The target is heat shock factor binding protein from Lichtheimiaceae, or possibly one domain of it.

Target sequence: MNSPDKSNDSLTSDTSDFATYIDSIVEKLQSKVNNVNTELDTKFEDMNNRIDKLEQTIHSILQQKEKQQEQPNKESDDTTAEEES

Starting binder sequence: MEEEEIKEIVKELRKEAKKNKVKSKEVRTKVLQDMIAEIRRIKEDEDATPEDLKEIVKKSKEVLKFIGKESAYDESVIAIIEKIIDKIEELLS

Predicted starting complex, target first:
């Protein structure tokens, strides 16, 4: 018996259903952006950590290289290391 | 490649990664905010028609597709940087 009322009030009676549908679209858009942001933020954080480790490794190598040049001249042998280029 | 040259490359990689992260996030945020603002305007419009709602659905699908394409581009940039990091890690090992 409500078919005529639905026909006359289709925009007003269906407006709450459309509003709910529209709200679900907003949530879907927000969820998509949040998921993308979270996934990319995780990848960037991982890259930043790997870069931090690379910087530490490079620093250690350079520091070790500096010590080796000082140490061979002083400690073990006064003459033997000169031939390698 | 010498260690001092590798140090400079690593410094540039960090700068590029940070720049890409900030710019990309700003674009996604702006696009989302603009779409939500349009949705709210139509939701509050007393003269909104079913055709207006249909257009919002269409535009929302286009925004989702754009966000997907934008994130795929970002992932390709990340993959290139990760390959460079892989190579450097191999050289230093």
């Amino acid at each position: 018996m409500n078919s005529p009322d639905k026909s006359n009030d289709s925009l007003t009676s269906d407006t709450s259903d459309f509003a709910t549908y529209i709200d679900s679209i907003v949530e879907k858009l927000q969820s998509k952006v949040n998921n993308v942001n979270t996934e990319l933020d995780t990848k960037f954080e991982d890259m930043n950590n790997r870069i931090d480790k690379l910087e530490q490794t490079i620093h250690s190598i350079l520091q070790q290289k500096e010590k080796q040049q000082e140490q061979p001249n002083k400690e073990s042998d006064d003459t033997t290391a000169e031939e390698e280029s | 490649m010498e260690e001092e040259e590798i140090k400079e490359i690593v410094k540039e990689l960090r700068k590029e990664a940070k720049k890409n992260k900030v710019k990309s996030k700003e674009v996604r945020t702006k696009v989302l905010q603009d779409m939500i603002a349009e949705i709210r305007r139509i939701k509050e419009d007393e003269d909104a028609t079913p055709e207006d709602l249909k257009e919002i659905v269409k535009k929302s699908k286009e925004v989702l597709k754009f966000i997907g394409k934008e994130s795929a581009y970002d992932e390709s940039v990340i993959a290139i940087i990760e390959k460079i990091i892989d190579k450097i890690e191999e050289l230093l090992s």

All structures and binding effects described here come from computation, not measurement.

## Round 1: R28A, V57E, E82A

In binder helix 1, R28 touches target V36 and hydrogen-bonds to target N37. In helix 2, V57 meets target Y21, and E82 lies against target M47, near the like-charged D46. Together, the mutations probably make a worse binder than the starting design, which remains the reference, the best design so far. E57 hydrogen-bonds to target Y21, but both alanines merely graze the target. The lost contacts may explain the decline, though no single mutation can be blamed.

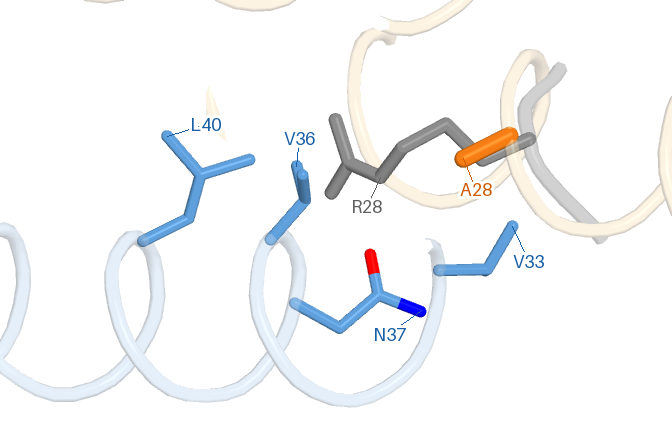
R28A near target V33, V36, N37 and L40, with the old side chain gray, the new one orange and target residues blue. In every panel, a dashed line is a polar contact in that particular model; some don't hold up in repeat predictions, and the text doesn't count them.

## Round 2: I67V

I67, in binder helix 2, rests against target K32 and V33. Once I67V is made, the binder is predicted to grip about as tightly as the reference, which stays. Valine keeps these contacts and adds target V36, so a smaller β-branched residue seems sufficient.

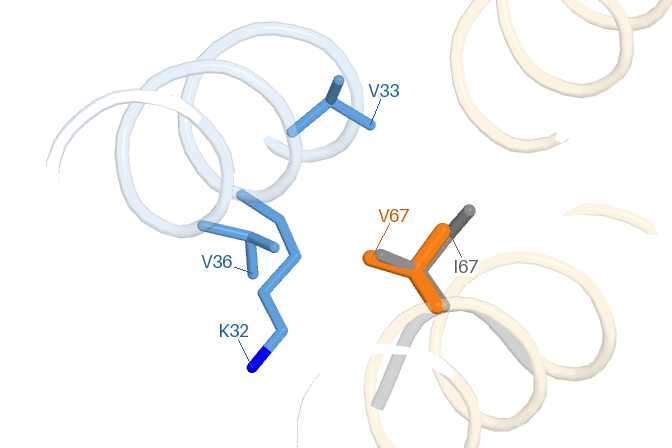
I67V beside target K32, V33 and V36.

## Round 3: S60M

The small S60 of binder helix 2 touches target L29. With S60M, the binder is expected to bind far less avidly, and the mutation is dropped. The complex can no longer be modelled reliably, perhaps because methionine needs more room than this site offers.

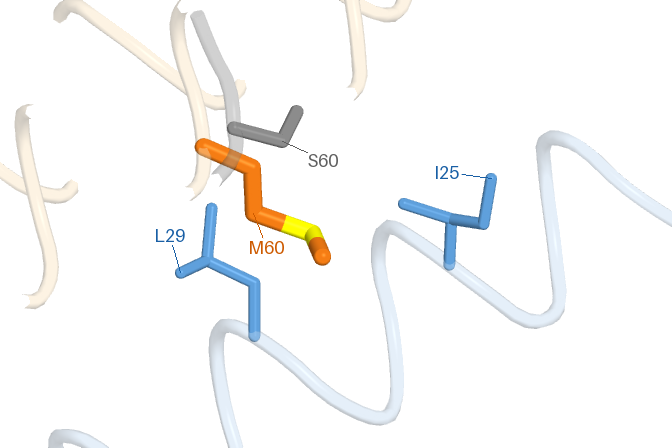
S60M beside target I25 and L29.

## Round 4: I67L

Binder I67, against target K32 and V33, now becomes leucine. The mutation severely compromises predicted affinity and is discarded. No dependable binding arrangement emerges. Since isoleucine and valine both fit, the site may require branching close to the backbone, which leucine lacks.

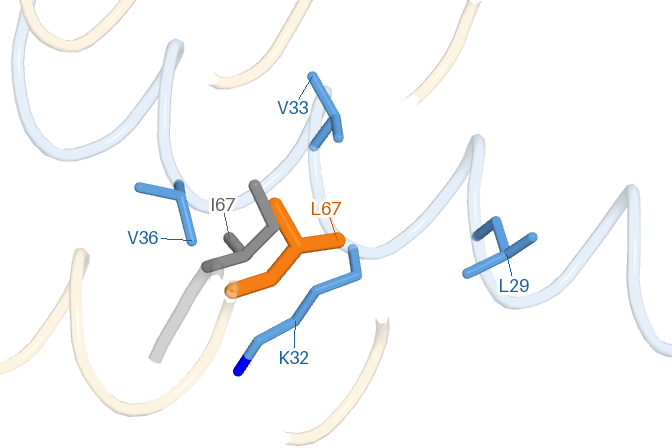
I67L beside target L29, K32, V33 and V36.

## Round 5: K21Y, K25Y, V63I

In binder helix 1, K21 touches target F44, while K25 touches target N37 and forms a salt bridge with D41. V63, in helix 2, meets target L29. The set is a predicted non-event for binding and is not kept. Y25 loses the salt bridge, but Y21 hydrogen-bonds to target D41 and lies along L40 and F44, possibly compensating. I63 retains its predecessor's contact.

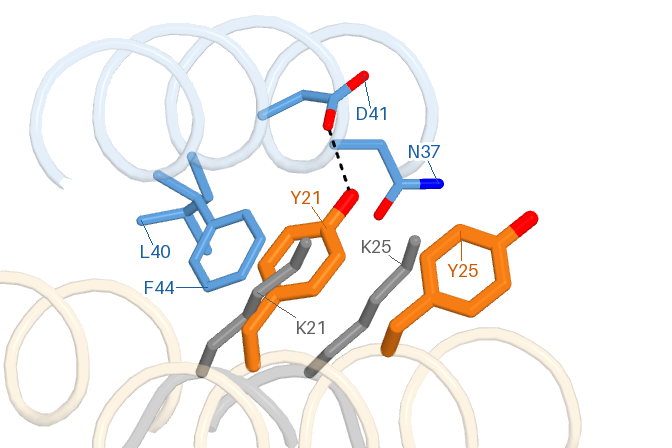
K21Y and K25Y beside target N37, L40, D41 and F44.

## Round 6: L32Y

L32, in binder helix 1, sits against target L29, Q30 and V33. L32Y is probably a neutral change, leaving the reference in place. Tyrosine covers the same residues, while binder K25 and I67 lose some contact, so the extra bulk appears to add little.

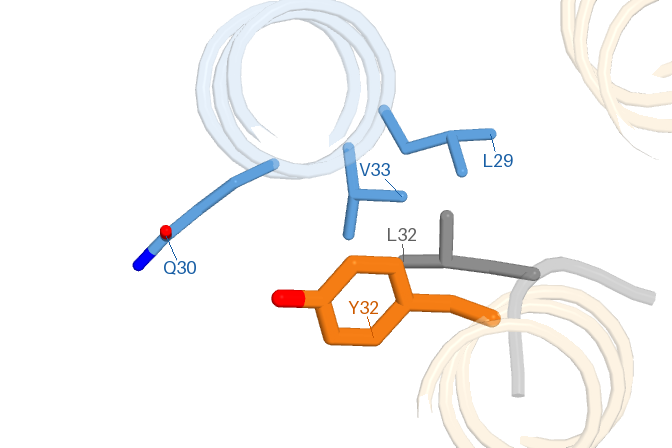
L32Y beside target L29, Q30 and V33.

## Round 7: I81F

I81, in binder helix 2, contacts target M47. Once I81F is made, the binder is expected to grip more tightly, and this design becomes the reference. Phenylalanine keeps the contact, and aromatic rings generally pair well with methionine. Binder L13, E75 and I85 also gain contact with target I51, K43 and M47, respectively, suggesting a snugger fit across the region.

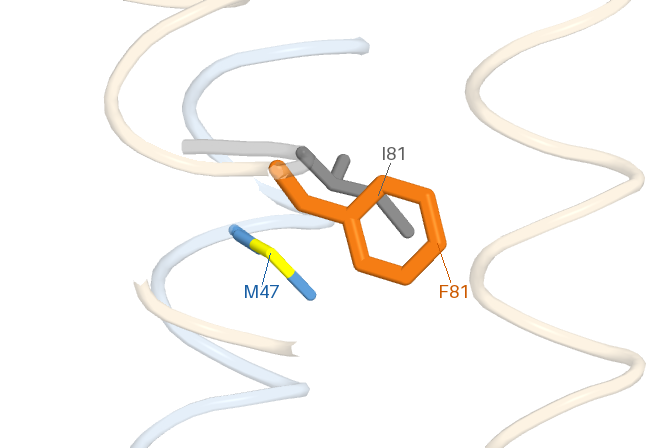
I81F beside target M47.

## Round 8: K25L, I36M, S71I

In the binder, K25 touches target N37 and pairs with D41, I36 in helix 1 meets target V26 and Q30, and S71 in helix 2 touches target V36. With these mutations, predicted binding is far weaker, and none is retained. L25 cannot form the salt bridge, M36 loses target Q30, and I71 finds no new partner. Leaving target D41 without a replacement polar contact may contribute, but the effects cannot be separated.

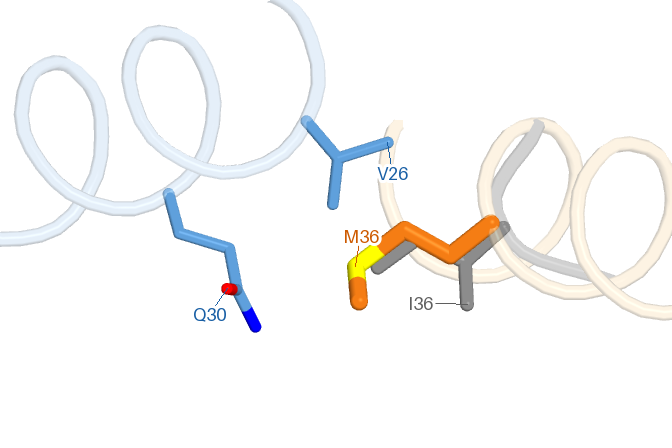
I36M beside target V26 and Q30, with the old binder laid onto the new pose.

## Round 9: R14Y, K25S, I56F

R14, in binder helix 1, touches target I51, hydrogen-bonds to N48 and forms salt bridges with D52 and E55. Binder K25 engages target N37 and D41, while I56 in helix 2 grazes target I22. The combination sharply reduces computed affinity and is rejected. The binder's placement becomes uncertain. Removing positive charges that face acidic residues is a plausible cause, though the bulkier F56 could also matter.

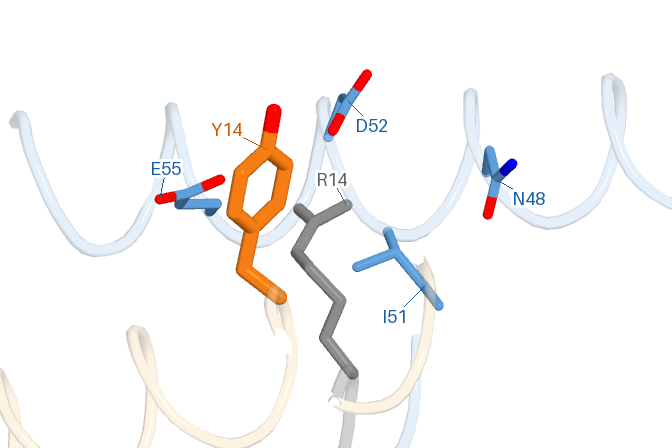
R14Y beside target N48, I51, D52 and E55.

## Round 10: K7L, L13V, K21R

Along binder helix 1, K7 touches target I58, L13 target I51, and K21 target F44. The set is a predicted gain for binding and joins I81F in the reference. L7 lies against target I58 and H59, while V13 only brushes target I51. R21 keeps target F44 and forms salt bridges with D41 and E45. Both the nonpolar packing and the charge pairing could help, but neither is tested alone.

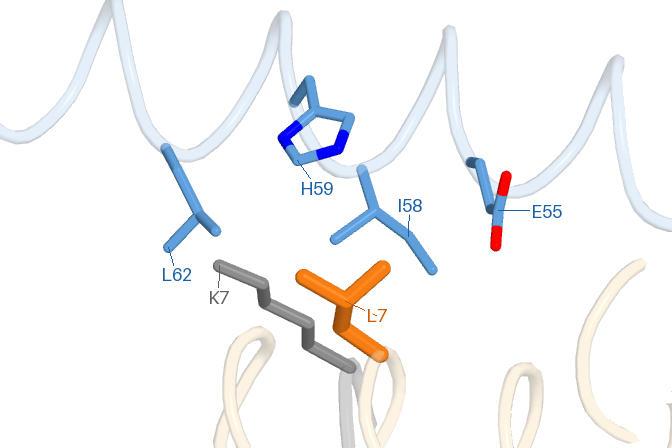
K7L beside target E55, I58, H59 and L62.

## Round 11: D74V

D74, in binder helix 2, holds a carboxylate against target L40. D74V probably makes a better binder and is carried forward. Valine contacts both L40 and F44 of the target, and binder R21, I67 and E75 gain contacts too. The likely benefit is that a nonpolar patch now meets a nonpolar partner, with no charge to strip of water.

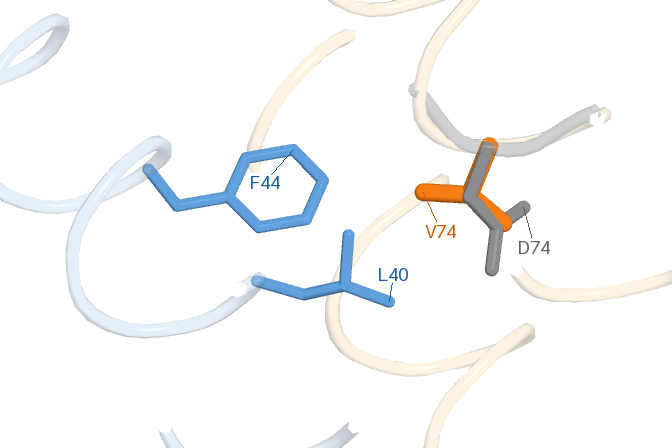
D74V beside target L40 and F44.

## Round 12: I6L, T29N, I42V

In binder helix 1, I6 rests on target I58, while T29 and I42 have no steady partner. Once these mutations are made, the modelled grip is about the same, so the reference stands. N29 hydrogen-bonds to target N37, whereas L6 and V42 only skim target I58 and F18, respectively. Small gains and losses may cancel.

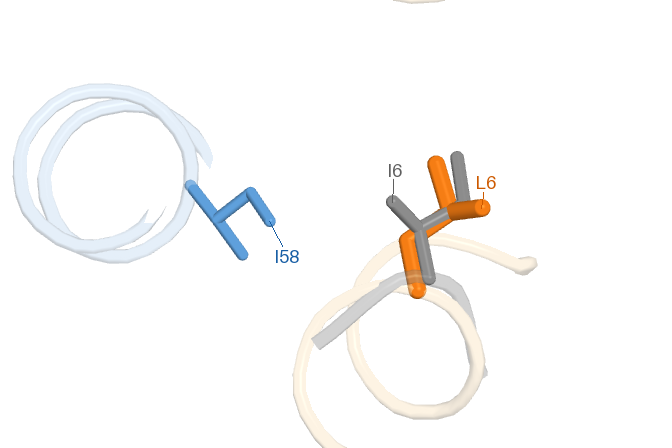
I6L beside target I58.

## Round 13: E3D, L64R, E89Y

E3, in binder helix 1, touches target I61 and L62 and pairs with K65. In helix 2, L64 meets target K28, L29 and K32, while E89 touches target L54 and pairs with R50. With this set, the binder is expected to bind far less avidly, and it is abandoned. D3 keeps its salt bridge but loses target I61, R64 brings positive charge near target K32, and Y89 has no lasting contact. Repulsion and lost packing or pairing could all contribute.

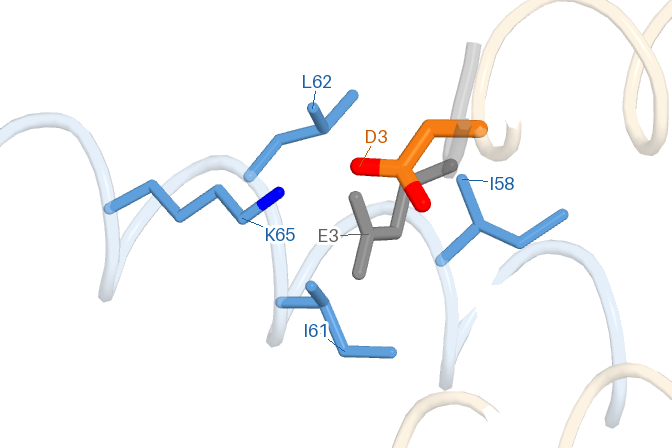
E3D beside target I58, I61, L62 and K65.

## Round 14: T29N

Binder T29, which lacks a steady target contact, is now mutated alone. T29N leaves predicted affinity about unchanged and is not adopted. The hydrogen bond to target N37 reappears, perhaps only replacing bonds to water.

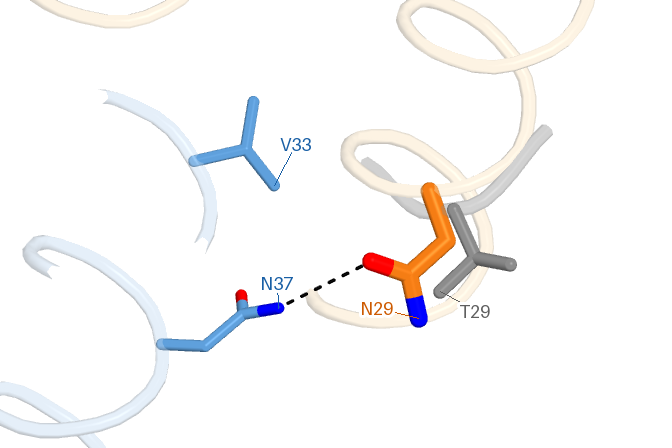
T29N beside target V33 and N37.

## Round 15: K11S

K11, in binder helix 1, brushes target E55. K11S is a computed non-event for binding, and the reference holds. Serine makes no persistent contact, suggesting that the lysine contributes little.

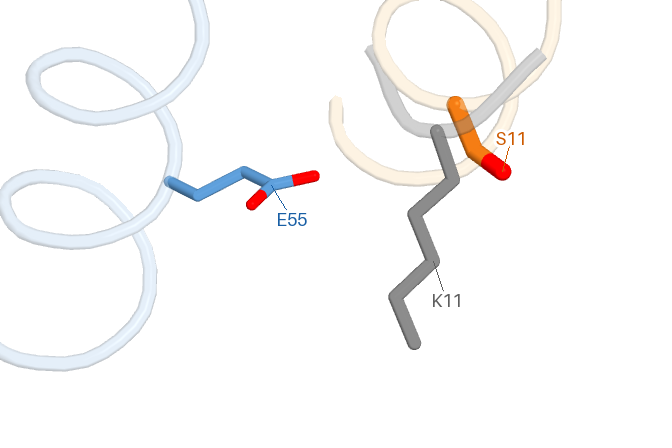
K11S near target E55.

## Round 16: I85L

I85, in binder helix 2, nestles against target M47, R50 and I51. I85L is probably neutral and is set aside. Leucine also reaches target L54, but binder L92 loses target T57, possibly an even trade.

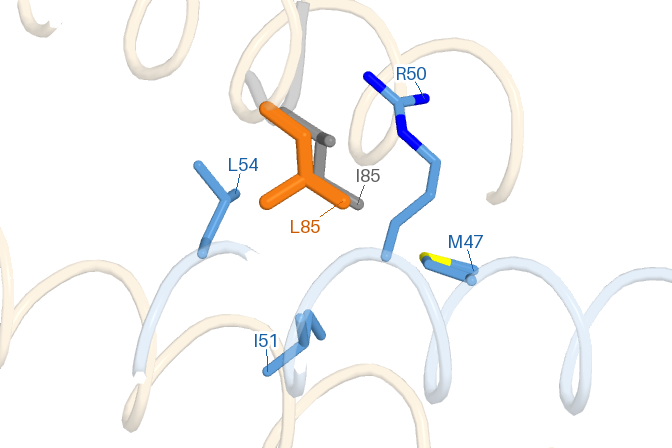
I85L beside target M47, R50, I51 and L54.

## Round 17: E3P, I42V, I85L

Binder E3 engages target I61, L62 and K65, I42 has no regular partner, and I85 meets target M47, R50 and I51. Once all are mutated, the predicted grip roughly matches that of the reference, which is kept. V42 stays disengaged and L85 again adds target L54. P3 preserves the packing, while binder E2 and E4 take over pairing with target K65, which may offset the lost salt bridge.

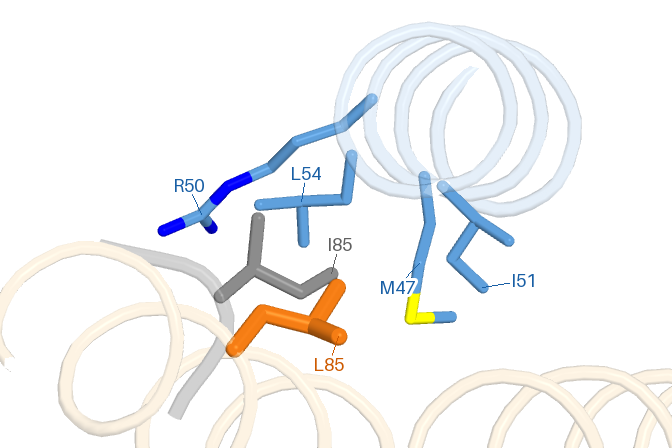
I85L with target M47, R50, I51 and L54.

## Round 18: K18R

K18, in binder helix 1, lightly touches target N48. With K18R, the binder is expected to bind much as before, and lysine stays. Arginine makes the same glancing contact, apparently offering nothing new.

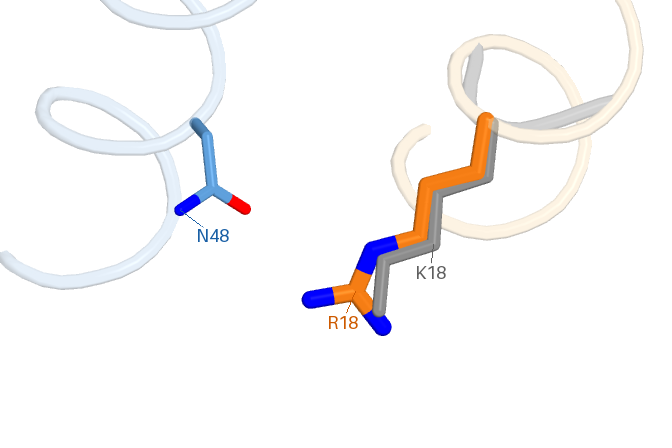
K18R near target N48.

## Round 19: S71K

Binder S71 touches target V36. S71K has little effect on predicted affinity and is not kept. Lysine additionally meets target L40 and forms a salt bridge with E39, but binder V10, E75 and L92 lose contacts, which may cancel the benefit.

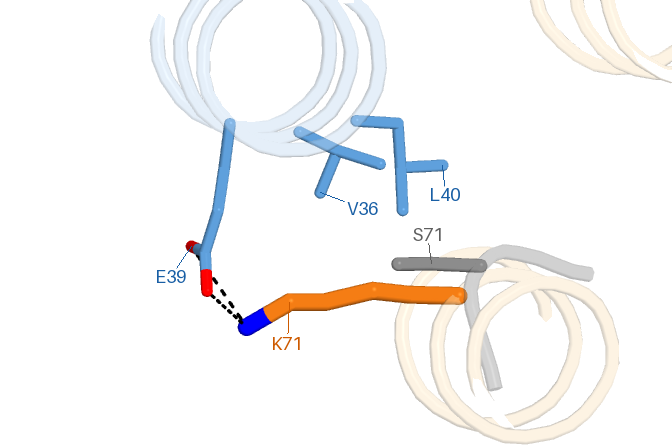
S71K beside target V36, E39 and L40.

## The final design

The best design comes from round 11 and carries K7L, L13V, K21R, D74V and I81F. Its interface is modelled with confidence, and it is predicted to bind far better than the starting design.

Final binder sequence: MEEEEILEIVKEVRKEAKKNRVKSKEVRTKVLQDMIAEIRRIKEDEDATPEDLKEIVKKSKEVLKFIGKESAYVESVIAIFEKIIDKIEELLS

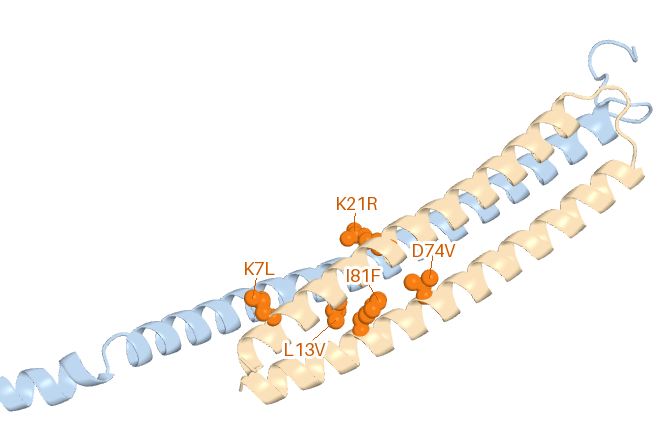
The whole final complex, with the target pale blue, the binder pale orange and side chains that differ from the start as orange spheres.

## What the target wants

The predictions favor nonpolar side chains along the target's long hydrophobic stripe. The clearest cases are binder V74 against target L40 and F44, and the aromatic F81 against target M47. Binder L7, V10, L32, I39, L53, L64, I78, I85 and L92 continue the packing from target F18 to I58. Binder position 60 appears to need a small residue, and position 67 a β-branched one.

Beside the stripe, the models favor complementary charges: binder R14 facing target D52 and E55, R21 and K25 around target D41, and D86 and E89 facing target R50. Evidence for these pairs is less direct, coming from modelled contacts and combined mutations.

The predictions argue against methionine at binder position 60, leucine at 67 and aspartate at 74, and more tentatively against removing those salt bridges or placing positive charge near target K32. An extra polar contact from binder position 29 or 71 brings no predicted gain by itself.